Designing a minibinder against a 2'-5' RNA ligase

The target is a 2'-5' RNA ligase from the Rhizobium/Agrobacterium group, possibly just one domain of it. Its site combines a strand, a helix and neighbouring loops.

Target sequence: MQANRGQLLLSGSDDWPAQRGGSSRSASTLMFVLRPPKDLRLRMHQEAERHGQDQAAGSACPAHLLHLSLLSLGRFDAPPKAIIARAKAAAASIEARPIPITLDSSGFLGGKRQLALYPAKGNQRIVQFGEILGRSLRHHNLPGLVEKQPTPHVTVIHDSGTGDPMSIERNYAWIAGEFTLVFSHHEEARQEEIGRWSLDPKAPPYAAPAEQLRMAV

Starting binder, 69 residues: QSEEATKREDLAKTFYQEANQMLHRADQGDKKAKKALKETKALYKKFKGGMSYEEAKERLSKIYYEASK

In silico complex, binder last:
């Protein structure tokens, strides 16, 4: 499902601790993310805050926590050092171009009733990058990423309930020039940066994903 | 994307997260988690090959339960 008018997306559970069976005690998520630029995150927050006030429901995500999740490595009580070492090695081996992103729609995520911004027609470059990241993780002794991803999104309101989607008068657009591994402390509303890697405009085009890895497959 | 396809993709994410949790425990020497990781990978292959959402979810929960005892 690329985008669906009024239907809820199930993928939002990656950002919240409650969805994995048997791991309800884990409050922190290890994940790769793209971060919108600071000015855009501030605008997202301010517009989400106004929407939440108008709906009398939900809590706007603080600007410094706004992100587009690429892949979750799971929930842990503390940073898992050996998994992090593998994830850092996988990330460091990637050569890929910056990713243009435009979020032009809003909609609700699954059982948590989270309101998110997303590209109505998806984003082929995010899908291609996710496949590259997943293959690199497998080569560094981590379980592979599921290669098909739902529509990429940025959650802007938590506990929104069911109400109206956000009106978008001006699209939220940027070019992602880096990707980041974070350990998100949900109870403390804090994202601990574990590592950061640049995307290179001179890297091979996405049309040849095997050429985008430094190491042979 | 249908509701069923969305559920299957969400479960695939759960498989990945569970496998990484089991790997984390195996890295710490937990032999039950090492066994569970192998079982989870094998189950995932069956899920990708067409096993129903309900059956895959039930069997994954059992693997996790047995590994947590």
């Amino acid at each position: 499902m690329q985008a669906n008018r009024g239907q809820l997306l199930l993928s939002g559970s990656d950002d919240w601790p409650a969805q994995r069976g048997g791991s309800s005690r884990s409050a922190s998520t290890l994940m790769f993310v793209l971060r919108p630029p600071k000015d855009l995150r501030l605008r997202m927050h301010q517009e989400a805050e106004r929407h939440g006030q108008d709906q009398a429901a939900g809590s706007a995500c603080p600007a410094h926590l706004l992100h587009l999740s690429l892949l979750s490595l799971g929930r842990f009580d503390a940073p898992p050092k050996a998994i992090i070492a593998r994830a850092k090695a996988a990330a460091a081996s990637i050569e890929a171009r910056p990713i243009p992103i435009t979020l032009d729609s809003s909609g609700f995520l699954g059982g948590k009733r989270q309101l998110a911004l997303y590209p109505a027609k998806g984003n082929q470059r995010i899908v291609q990058f996710g496949e590259i990241l997943g293959r690199s993780l497998r080569h560094h002794n981590l379980p592979g990423l599921v290669e098909k991803q739902p529509t990429p999104h940025v959650t802007v309101i938590h506990d929104s309930g069911t109400g109206d989607p956000m009106s978008i008068e001006r699209n939220y657009a940027w070019i992602a020039g880096e990707f980041t591994l974070v350990f998100s402390h949900h109870e403390e509303a804090r994202q601990e940066e574990i590592g950061r890697w640049s995307l290179d405009p001179k890297a091979p085009p996405y049309a040849a994903p095997a050429e985008q890895l430094r190491m042979a497959v | 994307q249908s509701e069923e396809a969305t559920k299957r993709e969400d479960l695939a994410k759960t498989f990945y997260q569970e496998a990484n949790q089991m790997l984390h425990r195996a890295d710490q020497g937990d032999k039950k988690a090492k066994k569970a990781l192998k079982e989870t990978k094998a189950l995932y292959k069956k899920f990708k090959g067409g096993m129903s959402y309900e059956e895959a979810k039930e069997r994954l929960s059992k693997i996790y339960y047995e590994a947590s005892k």

All structures and outcomes here come from computation, not experiment. Each mutant is built on and compared with the reference, meaning the best design so far. Mutations are always in the binder, which initially meets the target mainly through its first helix.

1. Q17->G and N20->M change the first helix. Q17 hydrogen-bonds to target S72 and rests on G74, while N20 bonds to the target's L73 backbone and touches P143. Predicted binding afterwards is far better than that of the start, so this becomes the reference. The binder shifts, G17 makes no lasting contact, and M20 nestles against target L73, I83 and P143. Methionine plausibly suits this hydrophobic patch better than an amide, though neither mutation is tested alone.

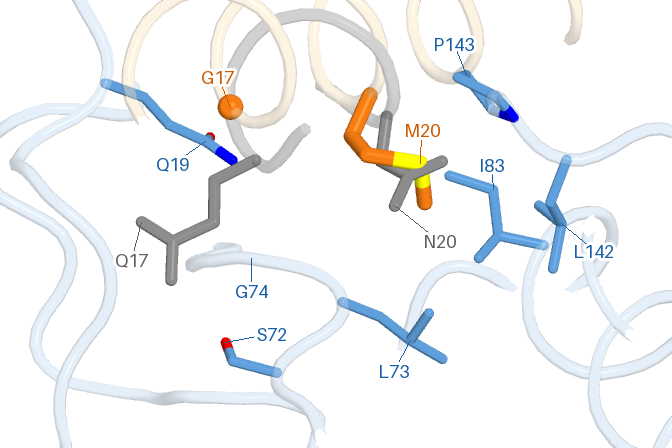
N20->M and Q17->G near target S72, L73, I83 and P143, with old side chains gray, new ones orange and target residues blue. In every panel, a dashed line is a polar contact in that particular model; only those that persist from model to model count as bonds in the text.

2. E9->D, Y16->Q and Q21->N come next. Y16 lies against target W16, L73, P143, L145 and V146, while E9 grazes target K148 and Q21 makes only glancing contacts. Once these are made, the binder is expected to grip more tightly, and all three carry forward. In an adjusted pose, D9 forms a salt bridge with target K148, Q16 hydrogen-bonds to the target backbone at P143 and L145, and N21 sits free. Specific polar pairing may serve this loop better than aromatic bulk.

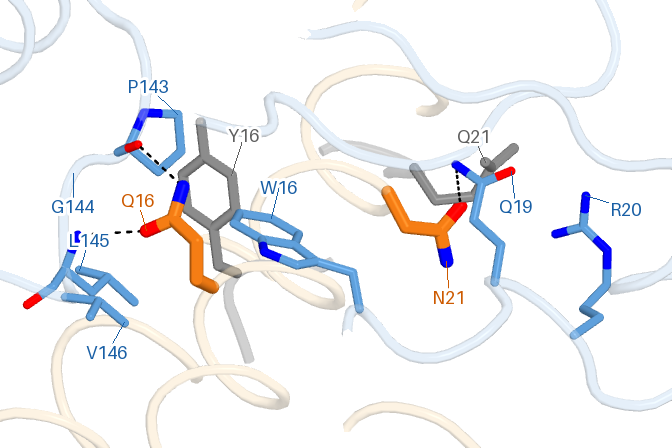
Y16->Q and Q21->N with target W16, R20, P143 and L145.

3. Q1->N, Q16->R and L23->Y alter a terminal residue that brushes target K148, the loop-binding glutamine, and a leucine against target I83, R86 and P143. The computed verdict is greatly reduced binding. No reliable pose emerges, so I can only suspect that arginine and tyrosine fit poorly where smaller residues sat.

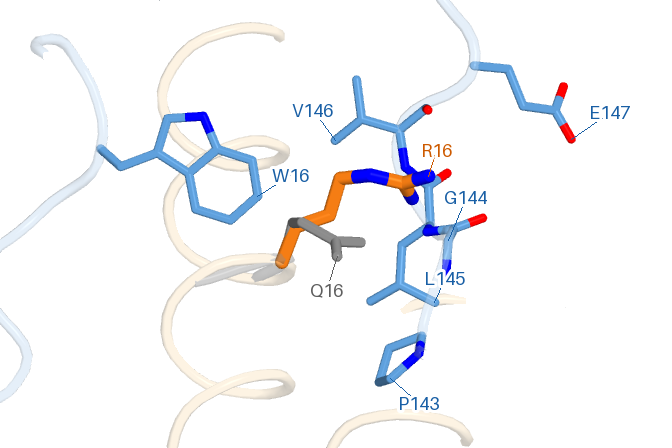
Q16->R laid onto the reference pose, with target W16 and P143 to E147.

4. D9->N, Q16->F and N21->E replace the partner of target K148, the loop-binding glutamine and a free asparagine. These are expected to weaken the complex greatly. N9 loses the salt bridge, F16 settles on target S72, L73 and L145, and E21 skims target S23. Binder Y44 also loses its hydrogen bond to the target's L145 backbone. Nonpolar packing apparently cannot replace these polar links.

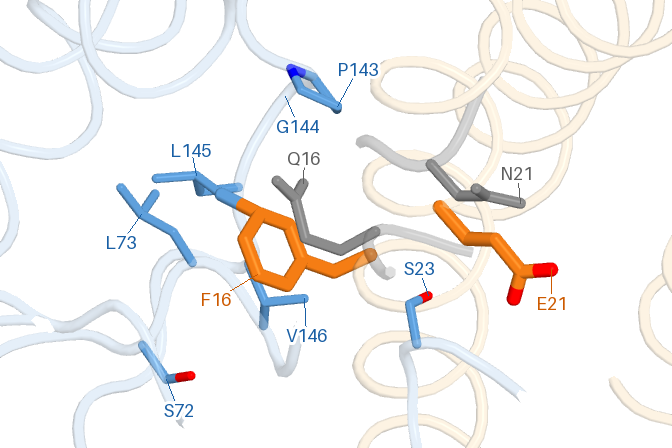
Q16->F and N21->E with target S23, S72, L73 and L145.

5. Q16->I removes the amide that binds the loop, and D27->W removes an acid that touches target A82 and pairs with R86. Set against the reference, predicted affinity comes out far behind. The binder cannot be placed with confidence, perhaps because neither new side chain can reproduce those polar interactions.

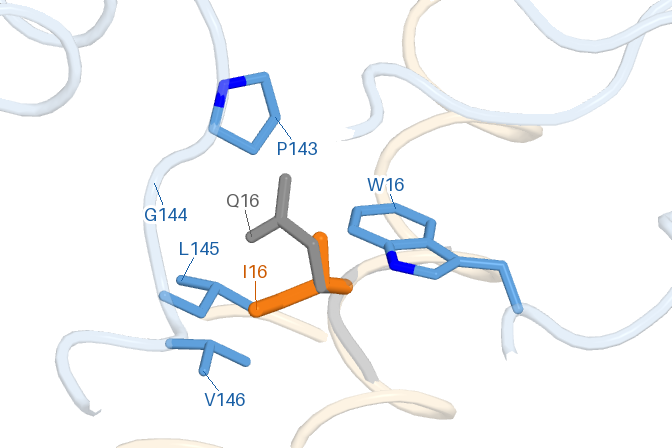
Q16->I laid onto the reference pose, with target W16 and P143 to V146.

6. Q1->F comes with L37->V and K48->Y in the second helix. Q1 and L37 only graze target K148 and P143, respectively, but K48 forms a salt bridge with target E147. All told, this mutant is predicted to bind much more weakly. Losing the charge pair could matter, but there is no trustworthy pose to check.

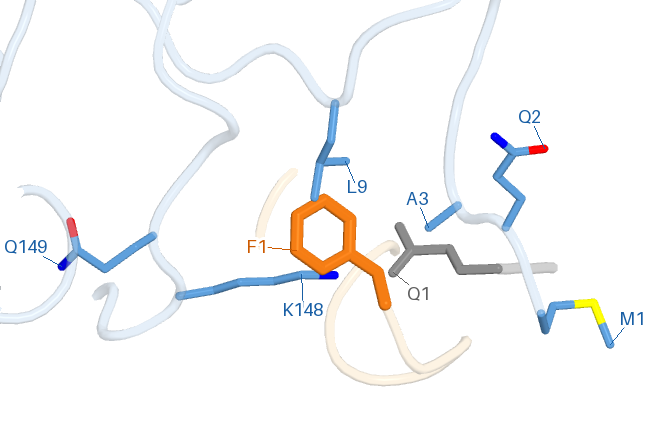
Q1->F laid onto the reference pose, with target M1, L9, K148 and Q149.

7. D9->Y replaces the acid paired with target K148, and Y64->M changes a third-helix residue now without stable contact. Modelled binding afterwards is worse than that of the reference. Y9 lies along target V146, K148 and P150 and bonds to the K148 backbone, while M64 stays unengaged. The salt bridge may be worth more than this broader contact.

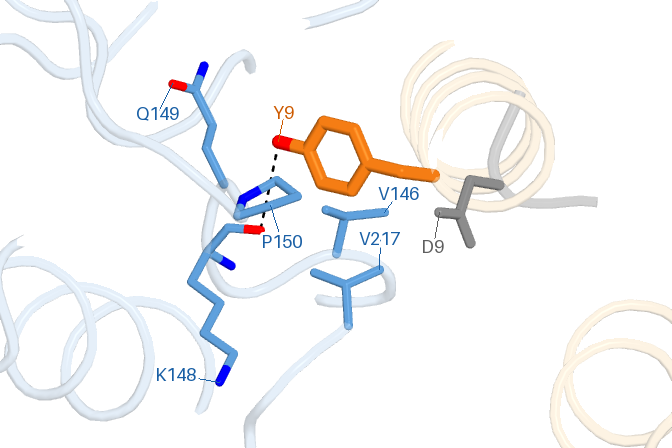
D9->Y with target V146, K148 and P150.

8. N21->L and K41->L replace a free asparagine and a second-helix lysine that skims target P143. With both made, the binder is expected to grip far more loosely. No dependable pose results, and the sparse original contacts do not explain the loss.

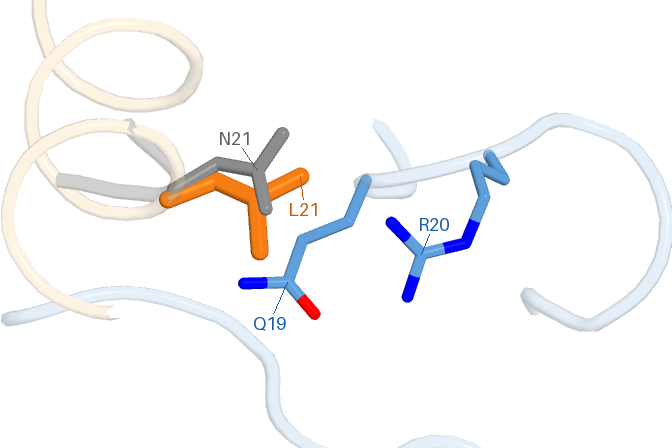
N21->L laid onto the reference pose, with target Q19 and R20.

9. L37->A trims a residue in faint contact with target P143, and Y64->I changes one with no steady partner. The predicted verdict is sharply reduced binding. The complex has no convincing arrangement. Disturbed packing among the binder's own helices is possible, but that is a guess.

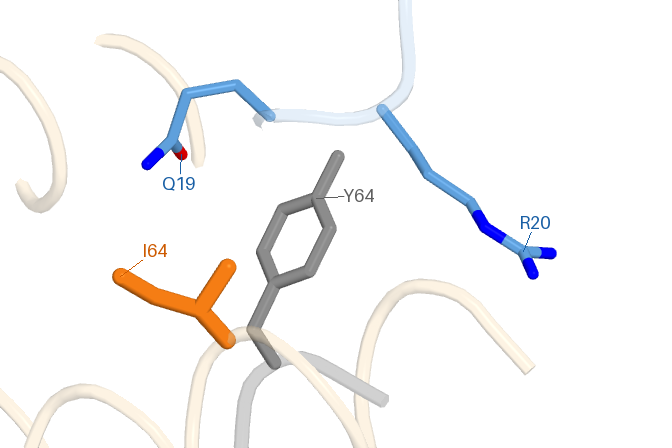
Y64->I with target Q19 and R20.

10. H24->W and Y44->W enlarge two rings. H24 sits against target F76, P80 and I83, while Y44 touches target L145 and bonds to its backbone. The pair is expected to weaken the complex severely. W24 keeps the same neighbours, W44 touches target L145 and E147 without the hydrogen bond, and binder L23 leaves target P143. The extra bulk may push the binder out of register.

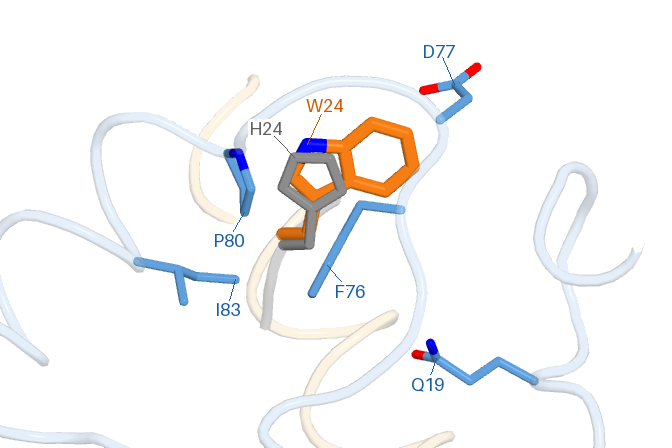
H24->W with target F76, P80 and I83.

11. T14->D and G17->Q change first-helix positions without lasting contacts, the latter returning to its starting residue. Predicted affinity comes out ahead, making this the reference. Q17 now lies on target G74 and R75 and bonds to the R75 backbone, while D14 stays free. Binder K41 settles on target P143, although binder H24 leaves target I83. The added hold on the strand is the likeliest explanation, but D14 could contribute.

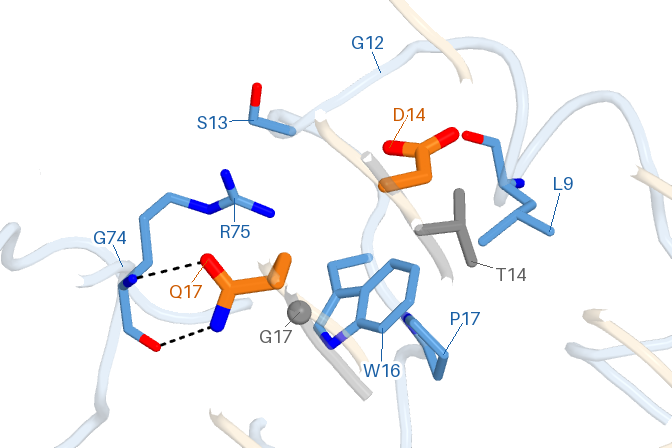
G17->Q and T14->D with target W16, P17, G74 and R75.

12. N21->V changes a residue now brushing target R75 and F76, and Y44->M replaces the tyrosine bonded to target L145. Overall, the modelled mutant binds much more weakly. V21 remains marginal, and M44 touches target L145 without a hydrogen bond. Binder Q16 trades its loop bonds for the target's S72 backbone, suggesting that Y44 helps hold it in place.

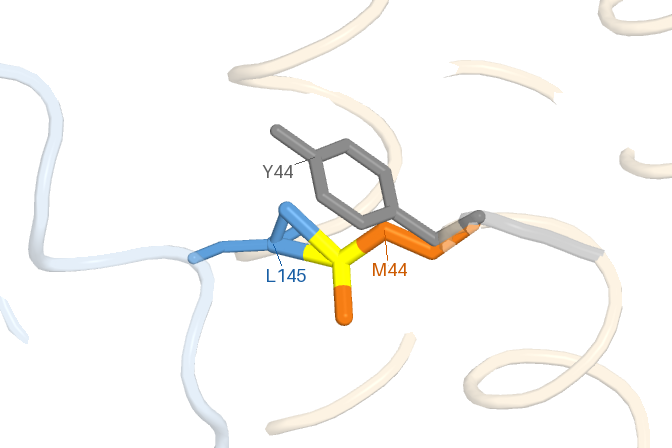
Y44->M beside target L145, with the old binder laid onto the new pose.

13. Q16->N, Q17->M and R25->E alter the glutamines bonded to the target's loop and strand, plus an unengaged arginine. Computed binding afterwards is far worse than that of the reference. N16 bonds to target L145 but not P143, and M17 leaves the strand. A new salt bridge from E25 to target R20 seems unable to offset the lost backbone bonds.

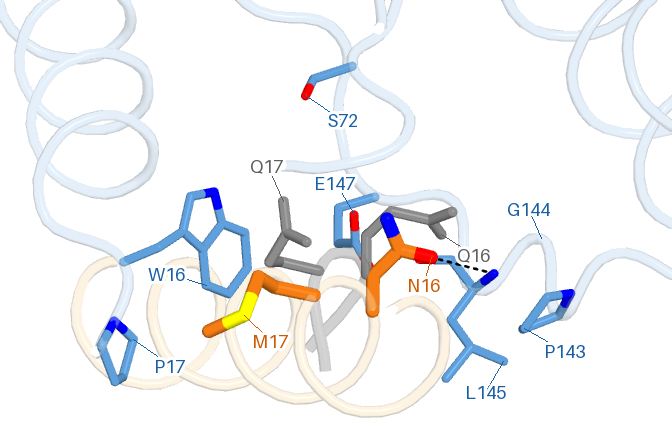
Q17->M and Q16->N with target P17, S72, P143 and L145.

14. Q16->H replaces the loop-binding amide, and M20->A shortens the side chain among target L73, F76, I83 and P143. Once both are made, the predicted grip is far looser. H16 moves to target V146 and E147, and A20 reaches only target F76. The binder's D9 salt bridge and Y44 hydrogen bond also vanish. An underfilled patch and a changed fit against the loop probably both contribute.

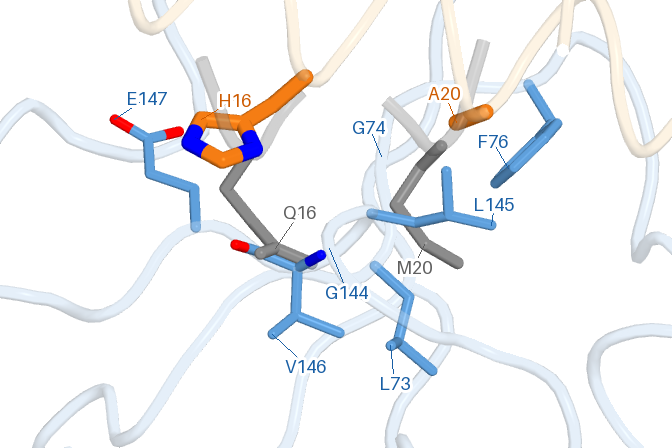
Q16->H and M20->A with target L73, F76, V146 and E147.

15. D9->Q neutralizes the partner of target K148, and F15->Y adds a hydroxyl to a ring grazing target L145. The computed verdict is much reduced binding. Neither new residue holds a contact, and backbone bonds disappear between binder Q16 and target P143, and between binder Y44 and target L145. The salt bridge may steady this region, though Y15 could also be responsible.

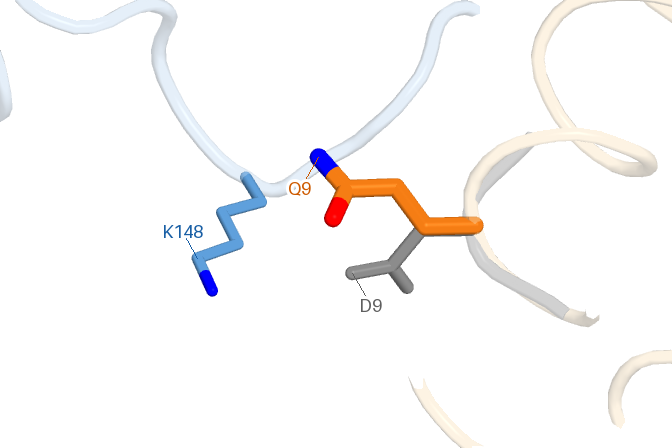
D9->Q near target K148, with the old binder laid onto the new pose.

16. E18->I replaces a currently unpaired acid, and K41->L replaces the lysine resting on target P143. These are expected to leave the strength of the complex about unchanged, and the reference stays. Binder I18, L60 and Y64 meet target W16, and L41 touches target L145, but binder L23 loses target P143. Gains and losses may cancel.

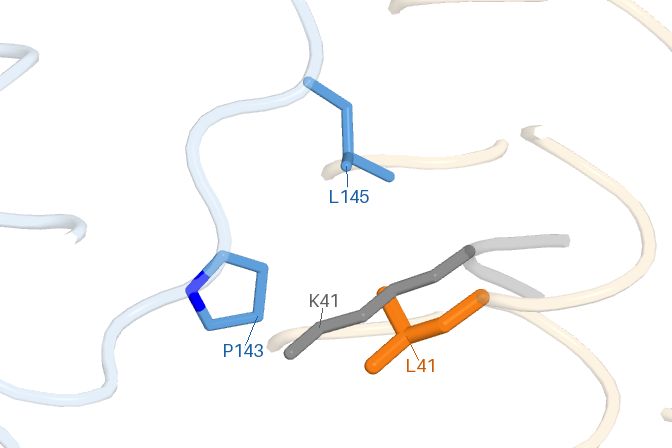
K41->L with target P143 and L145.

17. L60->M and Y64->R change the third helix, where L60 has no steady target partner and Y64 just reaches target R20. Predicted affinity comes out about even, so the reference is retained. Neither new residue engages the target, suggesting that these positions add little directly.

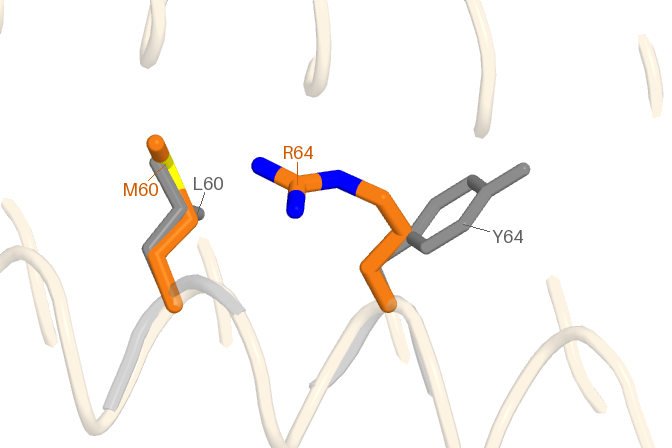
Y64->R and L60->M, with the old binder laid onto the new pose and no target residue close enough to draw.

The best design is mutant 11, predicted to bind far better than the start. Its net mutations are E9->D, T14->D, Y16->Q, N20->M and Q21->N.

Final sequence: QSEEATKRDDLAKDFQQEAMNMLHRADQGDKKAKKALKETKALYKKFKGGMSYEEAKERLSKIYYEASK

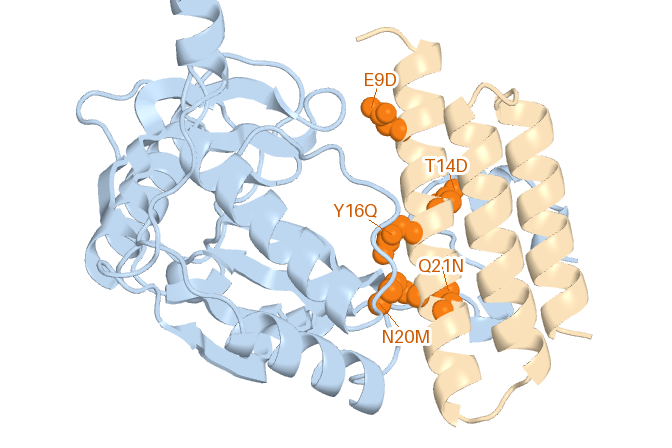
The final complex, with the target pale blue, the binder pale orange and side chains that differ from the start as orange spheres.

So what does this target want? Mutations always come in groups here, so individual preferences are inferences. The predictions favor a hydrophobic centre on the binder's first helix, with A19, M20 and L23 covering target L73, F76, I83 and P143, and binder H24 against target F76 and P80.

Around that centre, they favor side chains that hydrogen-bond to exposed backbone: binder Q16 to target P143 and L145, binder Q17 to target R75, and binder Y44 to target L145. Such bonds depend on reach and direction, which may be why even asparagine fails to reproduce the Q16 contacts. Acids secure the ends, with binder D9 pairing with target K148 and binder D27 with target R86.

The predictions argue against replacing binder Q16 or Y44, neutralizing D9 or D27, shrinking M20, or enlarging L23 or H24. Mutants altering binder N21 or L37 also fare badly, for reasons their slight contacts leave unexplained. Binder positions 18, 60 and 64 tolerate some substitutions, but extra hydrophobic contact there brings no clear predicted gain.